# Fitting a minibinder to a trafficking protein

A loop proline, set between an asparagine and a phenylalanine, marks the binding site on this target, the trafficking protein particle complex subunit 2-like protein from Panagrolaimidae. The binder is a helical protein of 78 residues. Every structure and outcome here is computed, and none has been tested by experiment.

Target: MLLCISILAADQPPLYFRCIPCDASRENDLRLFVYSSLDVFDEKATSSRPDQELFLGSLFLNNKFKSYGYLTNTQIKFLAVIDATNPTLKEQDLRALFKKVHQGYSAAICNPFYELGTPIQSRALNALVDNRVD

Starting binder: SLLRTYDVEKKLLDDGIKDLKKEAKGLSKSTRKALDRYSKNADKLPKILKKDVAVFDEPAEIVELFSNMYNDLASIVN

Folding the sequences together gives this model.
């Protein structure tokens, strides 16, 4: 079950963070888990990968959460966090999700009035993330 | 190909911006400032989209992105 999506550049805060509707304590835990996953992200990004594959696979796992990573050719980091106790999503589902998130990201920043490096405000991206709750 | 579609659409957008800049002498100061801002940001597209153009499944998705940008450009005058 998908719990959140985050998009990060080199700096903080995240360009995008959206969790599936949950209580405030779970959102804080998810934010911390995303930052913990970033420590692993750079290690995975420097390891051998087939032919510029953007999907990095799993990044980090604890008793509640499991994260997956995806790195664009423009060095933008995407993270997806799933519920580790209810693993309904397979890796192929995560690959498809990240591709759709990447397409939505591209559409949001291809607005010439969008200022690069600022938080992304996109209803289309929100809807895409929300529709993955199933 | 996806890259060829990108190149065609980018040229069309660049030509549209150039044409509007020629007409800008007759437009308000605020409209000219908006056009300059639009043009500056549109120059960043090759770095962002071209490197990841393969993320799209079909050329029509690229055409739709540029069509939306062209409509935004046209709205500057209206």

Each candidate mutates the running best, which is initially the starting binder.

## Candidate 1

Problem: Binder L45 rests on target C110, and binder D57 forms a salt bridge with target K99. How does L45V+D57L fare?

Solution: The pair is predicted to be tolerated, and the running best stands. V45 touches target I109, C110 and L116, while L57 loses the salt bridge. Gains and losses may cancel.

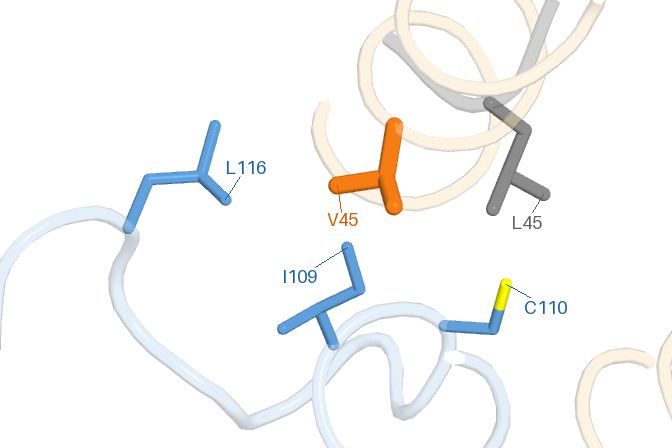
L45V, with the old side chain in gray, the new one in orange and target I109, C110 and L116 in blue. Each close-up shows one of several predicted models, with close polar atoms joined by dashes; the description keeps to bonds found in a majority of the models.

## Candidate 2

Problem: Binder K51 leans on target T74, and its backbone hydrogen-bonds to target N73. What does K51S do?

Solution: It ranks about level and is not kept. The T74 contact goes but the backbone bond survives, suggesting that the long side chain adds little.

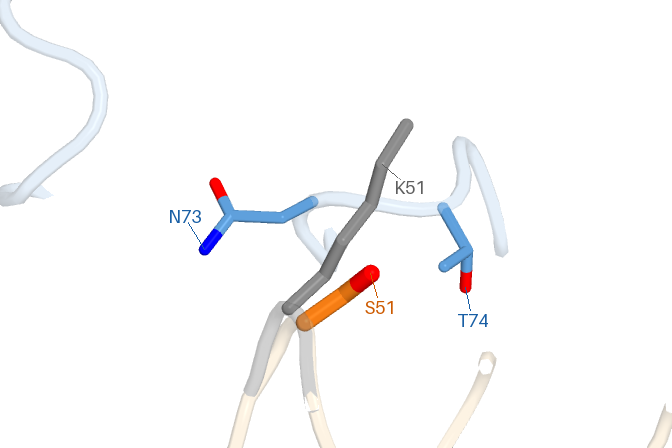
K51S beside target N73 and T74.

## Candidate 3

Problem: Binder D52 hydrogen-bonds to the backbone and side chain of target N73 and touches target H102. What follows from D52A?

Solution: It is predicted to be severely damaging and is dropped. The binder can no longer be placed reliably, perhaps because alanine cannot supply those hydrogen bonds.

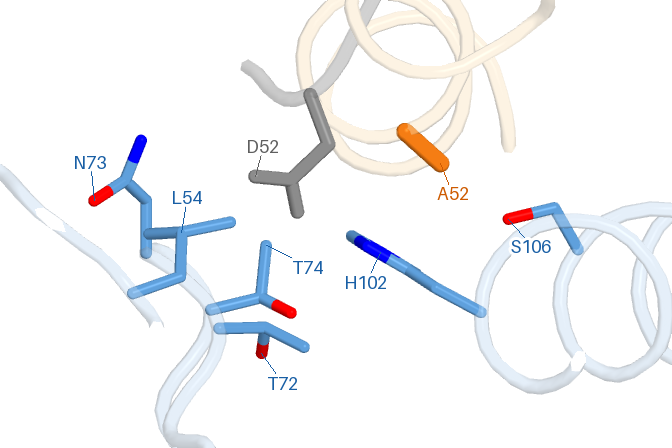
D52A near target N73, T74 and H102.

## Candidate 4

Problem: Binder D52 bonds to target N73, and binder I76 touches target F113. How does D52L+I76M compare?

Solution: It ranks far lower and is discarded. Again no dependable arrangement emerges. Losing the aspartate could be enough, so the effect of I76M is unknown.

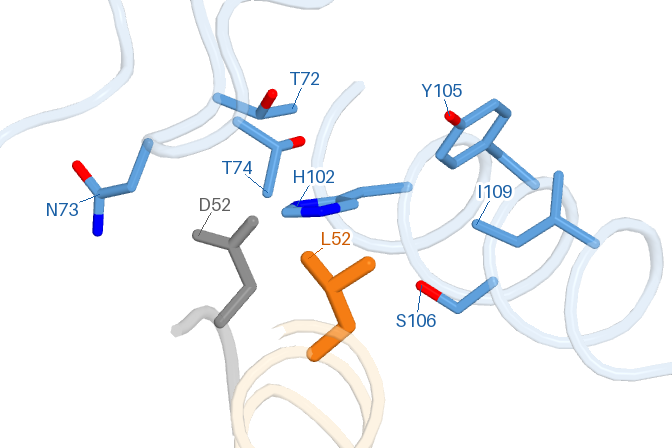
D52L near target N73, H102 and Y105.

## Candidate 5

Problem: Binder D72, in helix 3, only grazes target N111, P112 and F113. What happens with D72N?

Solution: It ranks far higher and becomes the running best. N72 settles against target P112 and F113, binder L73 reaches P112, and binder R37 forms a salt bridge with target E115. A neutral amide is probably easier than a charged carboxylate to bury against these nonpolar rings.

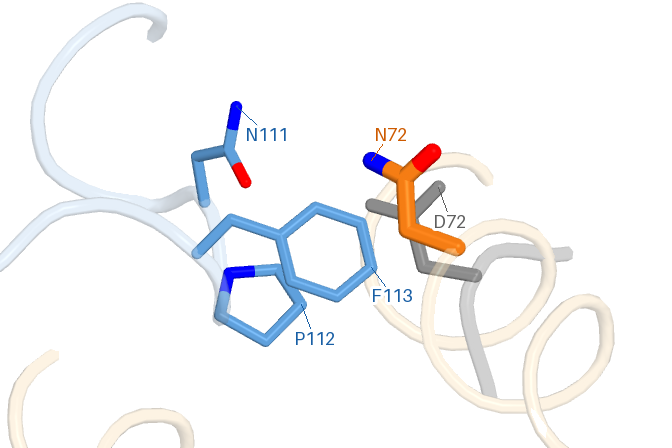
D72N beside target N111, P112 and F113.

## Candidate 6

Problem: Binder loop residue F56 lies against target Q103 and S106, and binder L73 against target P112. Where does F56I+L73V rank?

Solution: It comes out about even and is not adopted. V73 still meets P112, but I56 has no lasting contact and binder I76 leaves target F113. New contacts, including a hydrogen bond from binder D57 to Q103, may compensate.

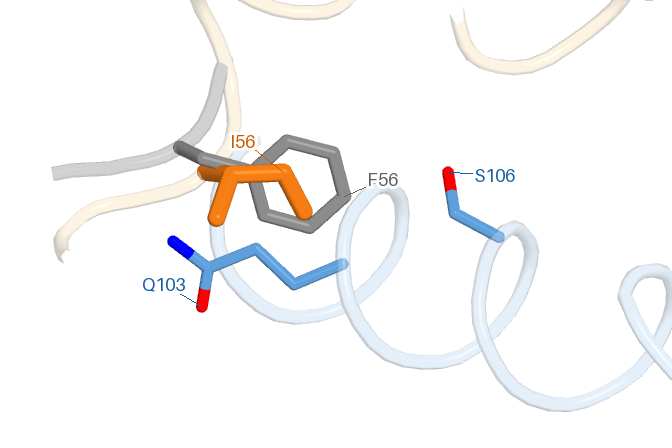
F56I beside target Q103 and S106.

## Candidate 7

Problem: Binder I48, in helix 2, touches target I109 and L116. What does trimming it with I48V do?

Solution: The mutation is predicted to be tolerated, leaving the running best unchanged. V48 keeps only I109, so its contact with L116 appears dispensable.

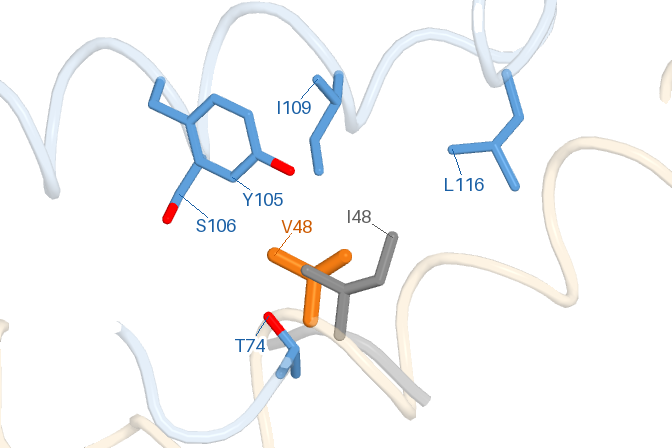
I48V near target T74, I109 and L116.

## Candidate 8

Problem: Binder N72 sits against target P112 and F113. How does N72T fare?

Solution: It ranks about the same, and N72 stays. Threonine touches the same residues, supporting the idea that neutrality matters more here than exact shape.

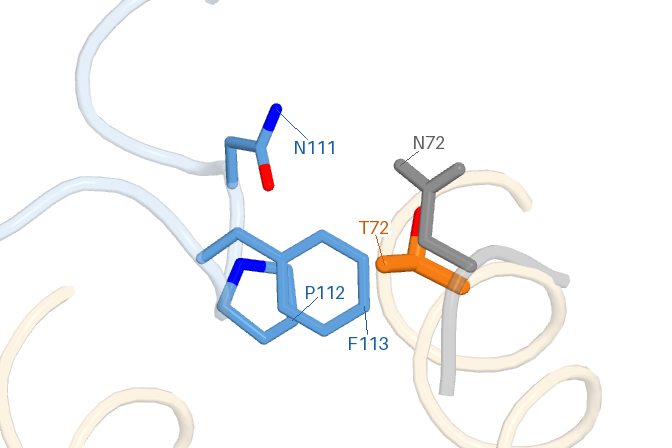
N72T beside target N111, P112 and F113.

## Candidate 9

Problem: Binder Y38, in helix 2, contacts target P112 and F113. What does Y38W change?

Solution: The ranking hardly moves, and Y38 stays. Tryptophan touches only F113, where its larger ring may make up for leaving P112.

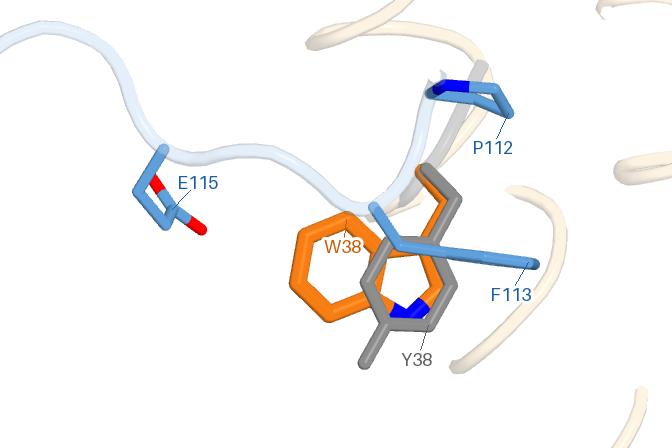
Y38W near target P112, F113 and E115.

## Candidate 10

Problem: Binder loop residue D57 pairs with target K99. What is the effect of D57S?

Solution: It comes out behind in the prediction and is dropped. Serine merely brushes target K99 and Q103. The missing salt bridge is a plausible cause, but candidate 1 tolerates that loss, so L57 or V45 may compensate there.

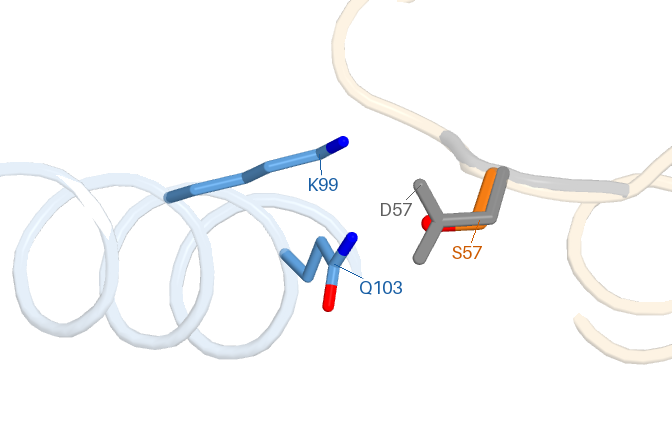
D57S beside target K99 and Q103.

## Candidate 11

Problem: Binder N41, in helix 2, touches target P112 and hydrogen-bonds to its backbone. How does N41R compare?

Solution: It is predicted to destabilize the complex and is not kept. R41 bonds instead to the backbone of target F113 and Y114 and touches E115. Binder R37 loses its salt bridge to E115, possibly because the arginines compete, and binder I48 leaves target I109.

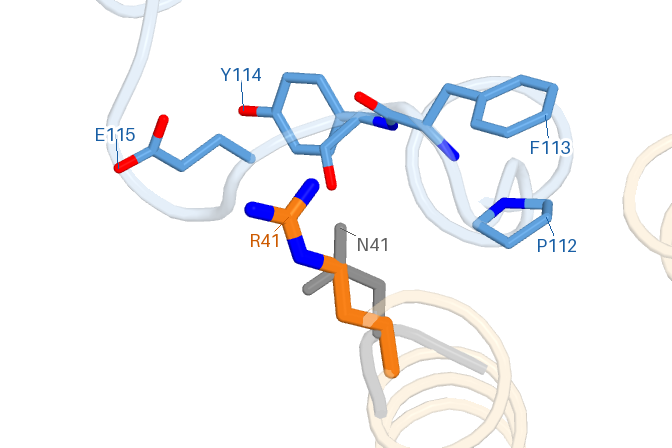
N41R beside target P112, F113, Y114 and E115.

## Candidate 12

Problem: Binder L73, in helix 3, rests on target P112. What does L73D do?

Solution: It ranks far lower and is discarded. D73 finds no stable partner, and binder R37, Y38 and M69 lose contacts with the same target loop. A charge probably unsettles this nonpolar cluster.

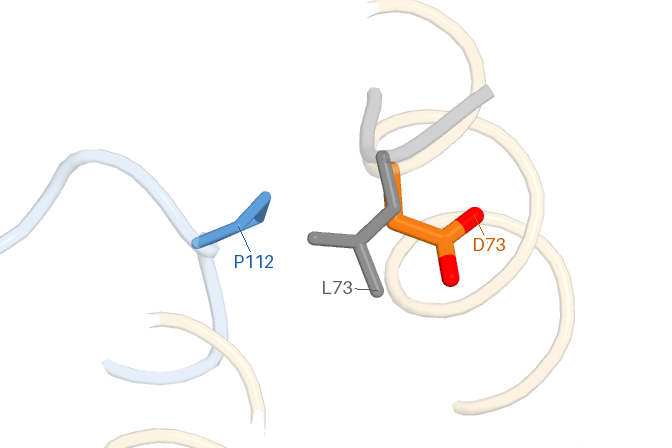
L73D beside target P112.

## Candidate 13

Problem: Binder I48 touches target I109 and L116, while binder S75 skims target F113. Where does I48T+S75A rank?

Solution: It ranks lower and is dropped. T48 meets target T74 and I109, and A75 makes no lasting contact. Since similarly sized valine is tolerated at 48, threonine's polarity may be the cost, though S75A could contribute.

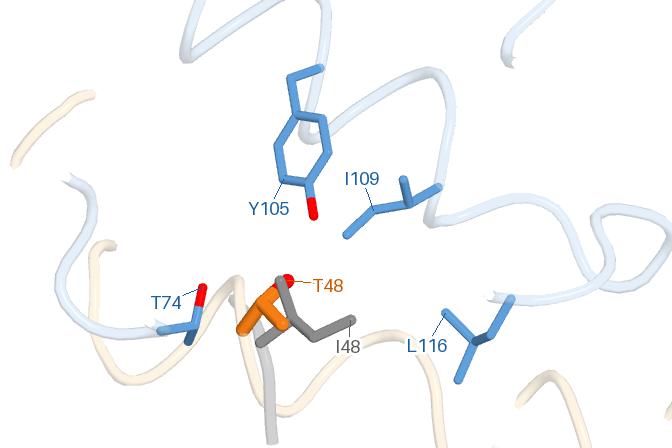
I48T near target T74, I109 and L116.

## Candidate 14

Problem: Binder I48 lies on target I109 and L116, and binder D52 bonds to target N73. What follows from I48F+D52T?

Solution: The pair is predicted to be strongly damaging and is not kept. F48 touches target T74 and I109, while T52 retains only target H102. Losing the N73 bonds would fit the other results at 52, but phenylalanine's bulk may also matter.

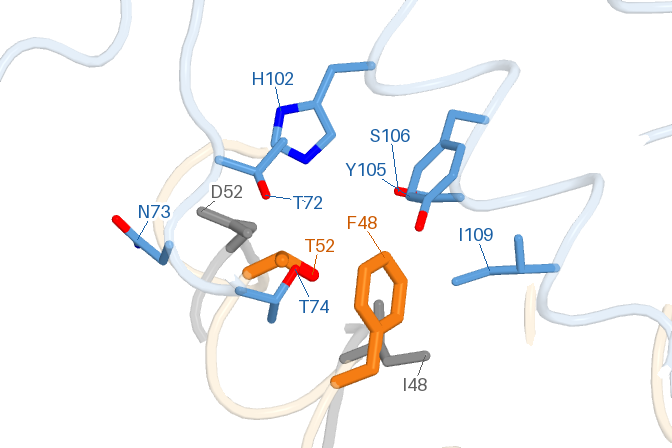
I48F+D52T near target N73, T74, H102 and I109.

## Candidate 15

Problem: In the running best, binder L45 only brushes target C110, as binder E61 does target Q103. How does L45Q+E61Q fare?

Solution: It comes out ahead in the prediction and becomes the running best. From helix 2, Q45 hydrogen-bonds to the backbone of target I109, N111 and Y114. Q61 still just grazes Q103, which gains a bond to binder D57. The backbone bonds are a likely reason, though neither mutation is tested alone.

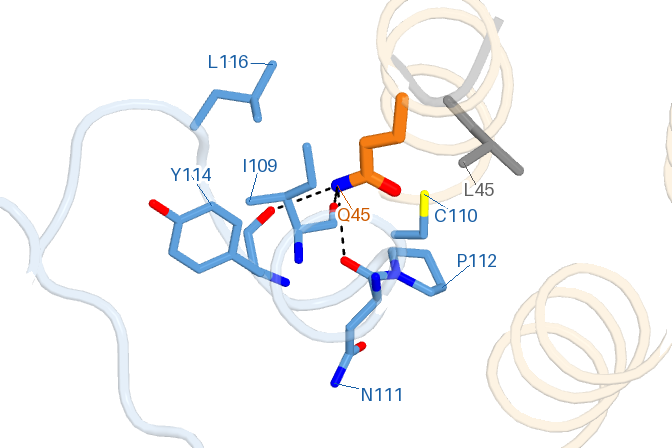
L45Q near target I109, C110, N111 and Y114.

## Candidate 16

Problem: Binder L65, in helix 3, contacts target A107. What happens with L65I?

Solution: It is predicted to be advantageous and is carried forward. I65 touches target C110 as well as A107, and binder Q61 now hydrogen-bonds to target Q103. Branching nearer the backbone seems to fit this surface more closely.

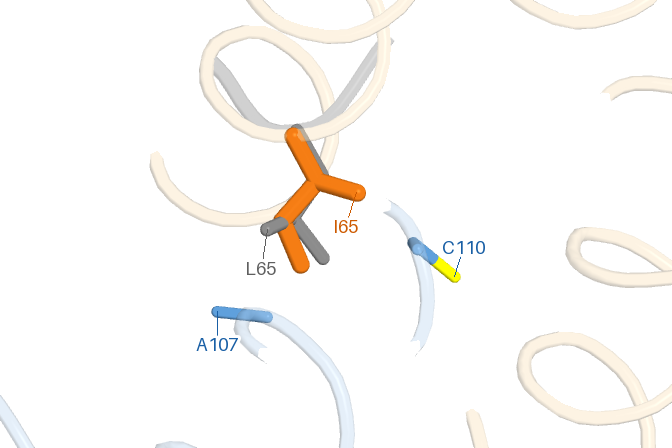
L65I beside target A107 and C110.

## Candidate 17

Problem: Binder Q45 bonds to the backbone of target I109, N111 and Y114. What does Q45D do?

Solution: It ranks far lower, so Q45 stays. D45 still touches target I109 and C110 but makes none of those bonds. Aspartate is shorter, cannot donate hydrogen bonds to carbonyls, and probably buries an unpaired charge.

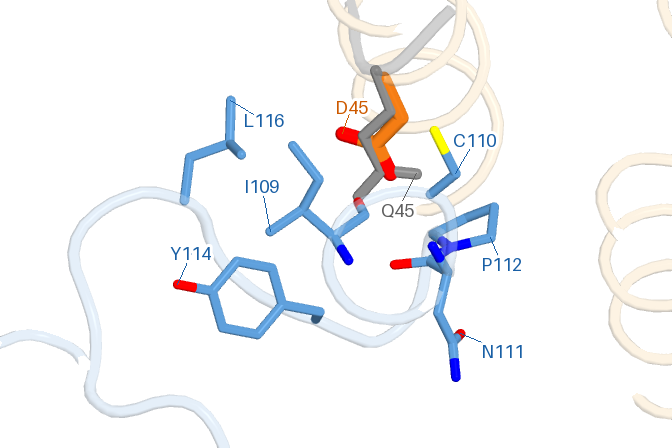
Q45D near target I109, C110, N111 and Y114.

## What this target wants

The overall best carries L45Q+E61Q+L65I+D72N. It ranks far above the start, and its interface is predicted with confidence.

Final binder: SLLRTYDVEKKLLDDGIKDLKKEAKGLSKSTRKALDRYSKNADKQPKILKKDVAVFDEPAQIVEIFSNMYNNLASIVN

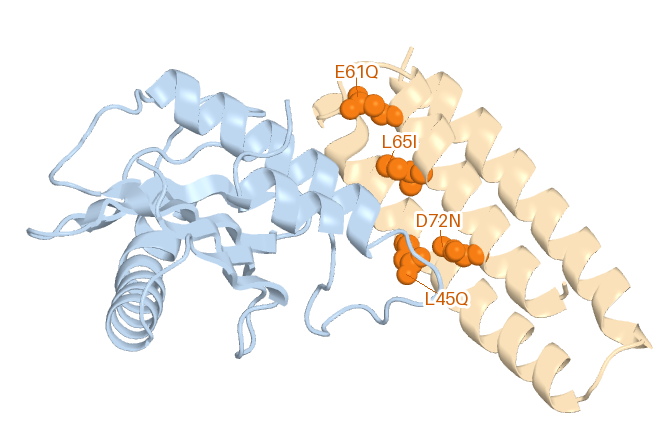
The final complex, with the target in pale blue, the binder in pale orange and side chains that differ from the start as orange spheres.

The predictions favor precisely placed polar groups on the binder: aspartate at 52 for target N73 and H102, glutamine at 45 and asparagine at 41 for the target backbone around P112, and aspartate at 57 for target K99. Binder R37 adds a salt bridge to target E115.

Around target P112 and F113, they favor an uncharged binder surface, with an aromatic ring at 38, asparagine or threonine at 72 and a nonpolar side chain at 73. Isoleucine at 65 suits target A107 and C110, and isoleucine or valine at 48 suits target I109.

They disfavor replacing binder D52, placing aspartate at 45, 72 or 73, and using arginine at 41 or serine at 57.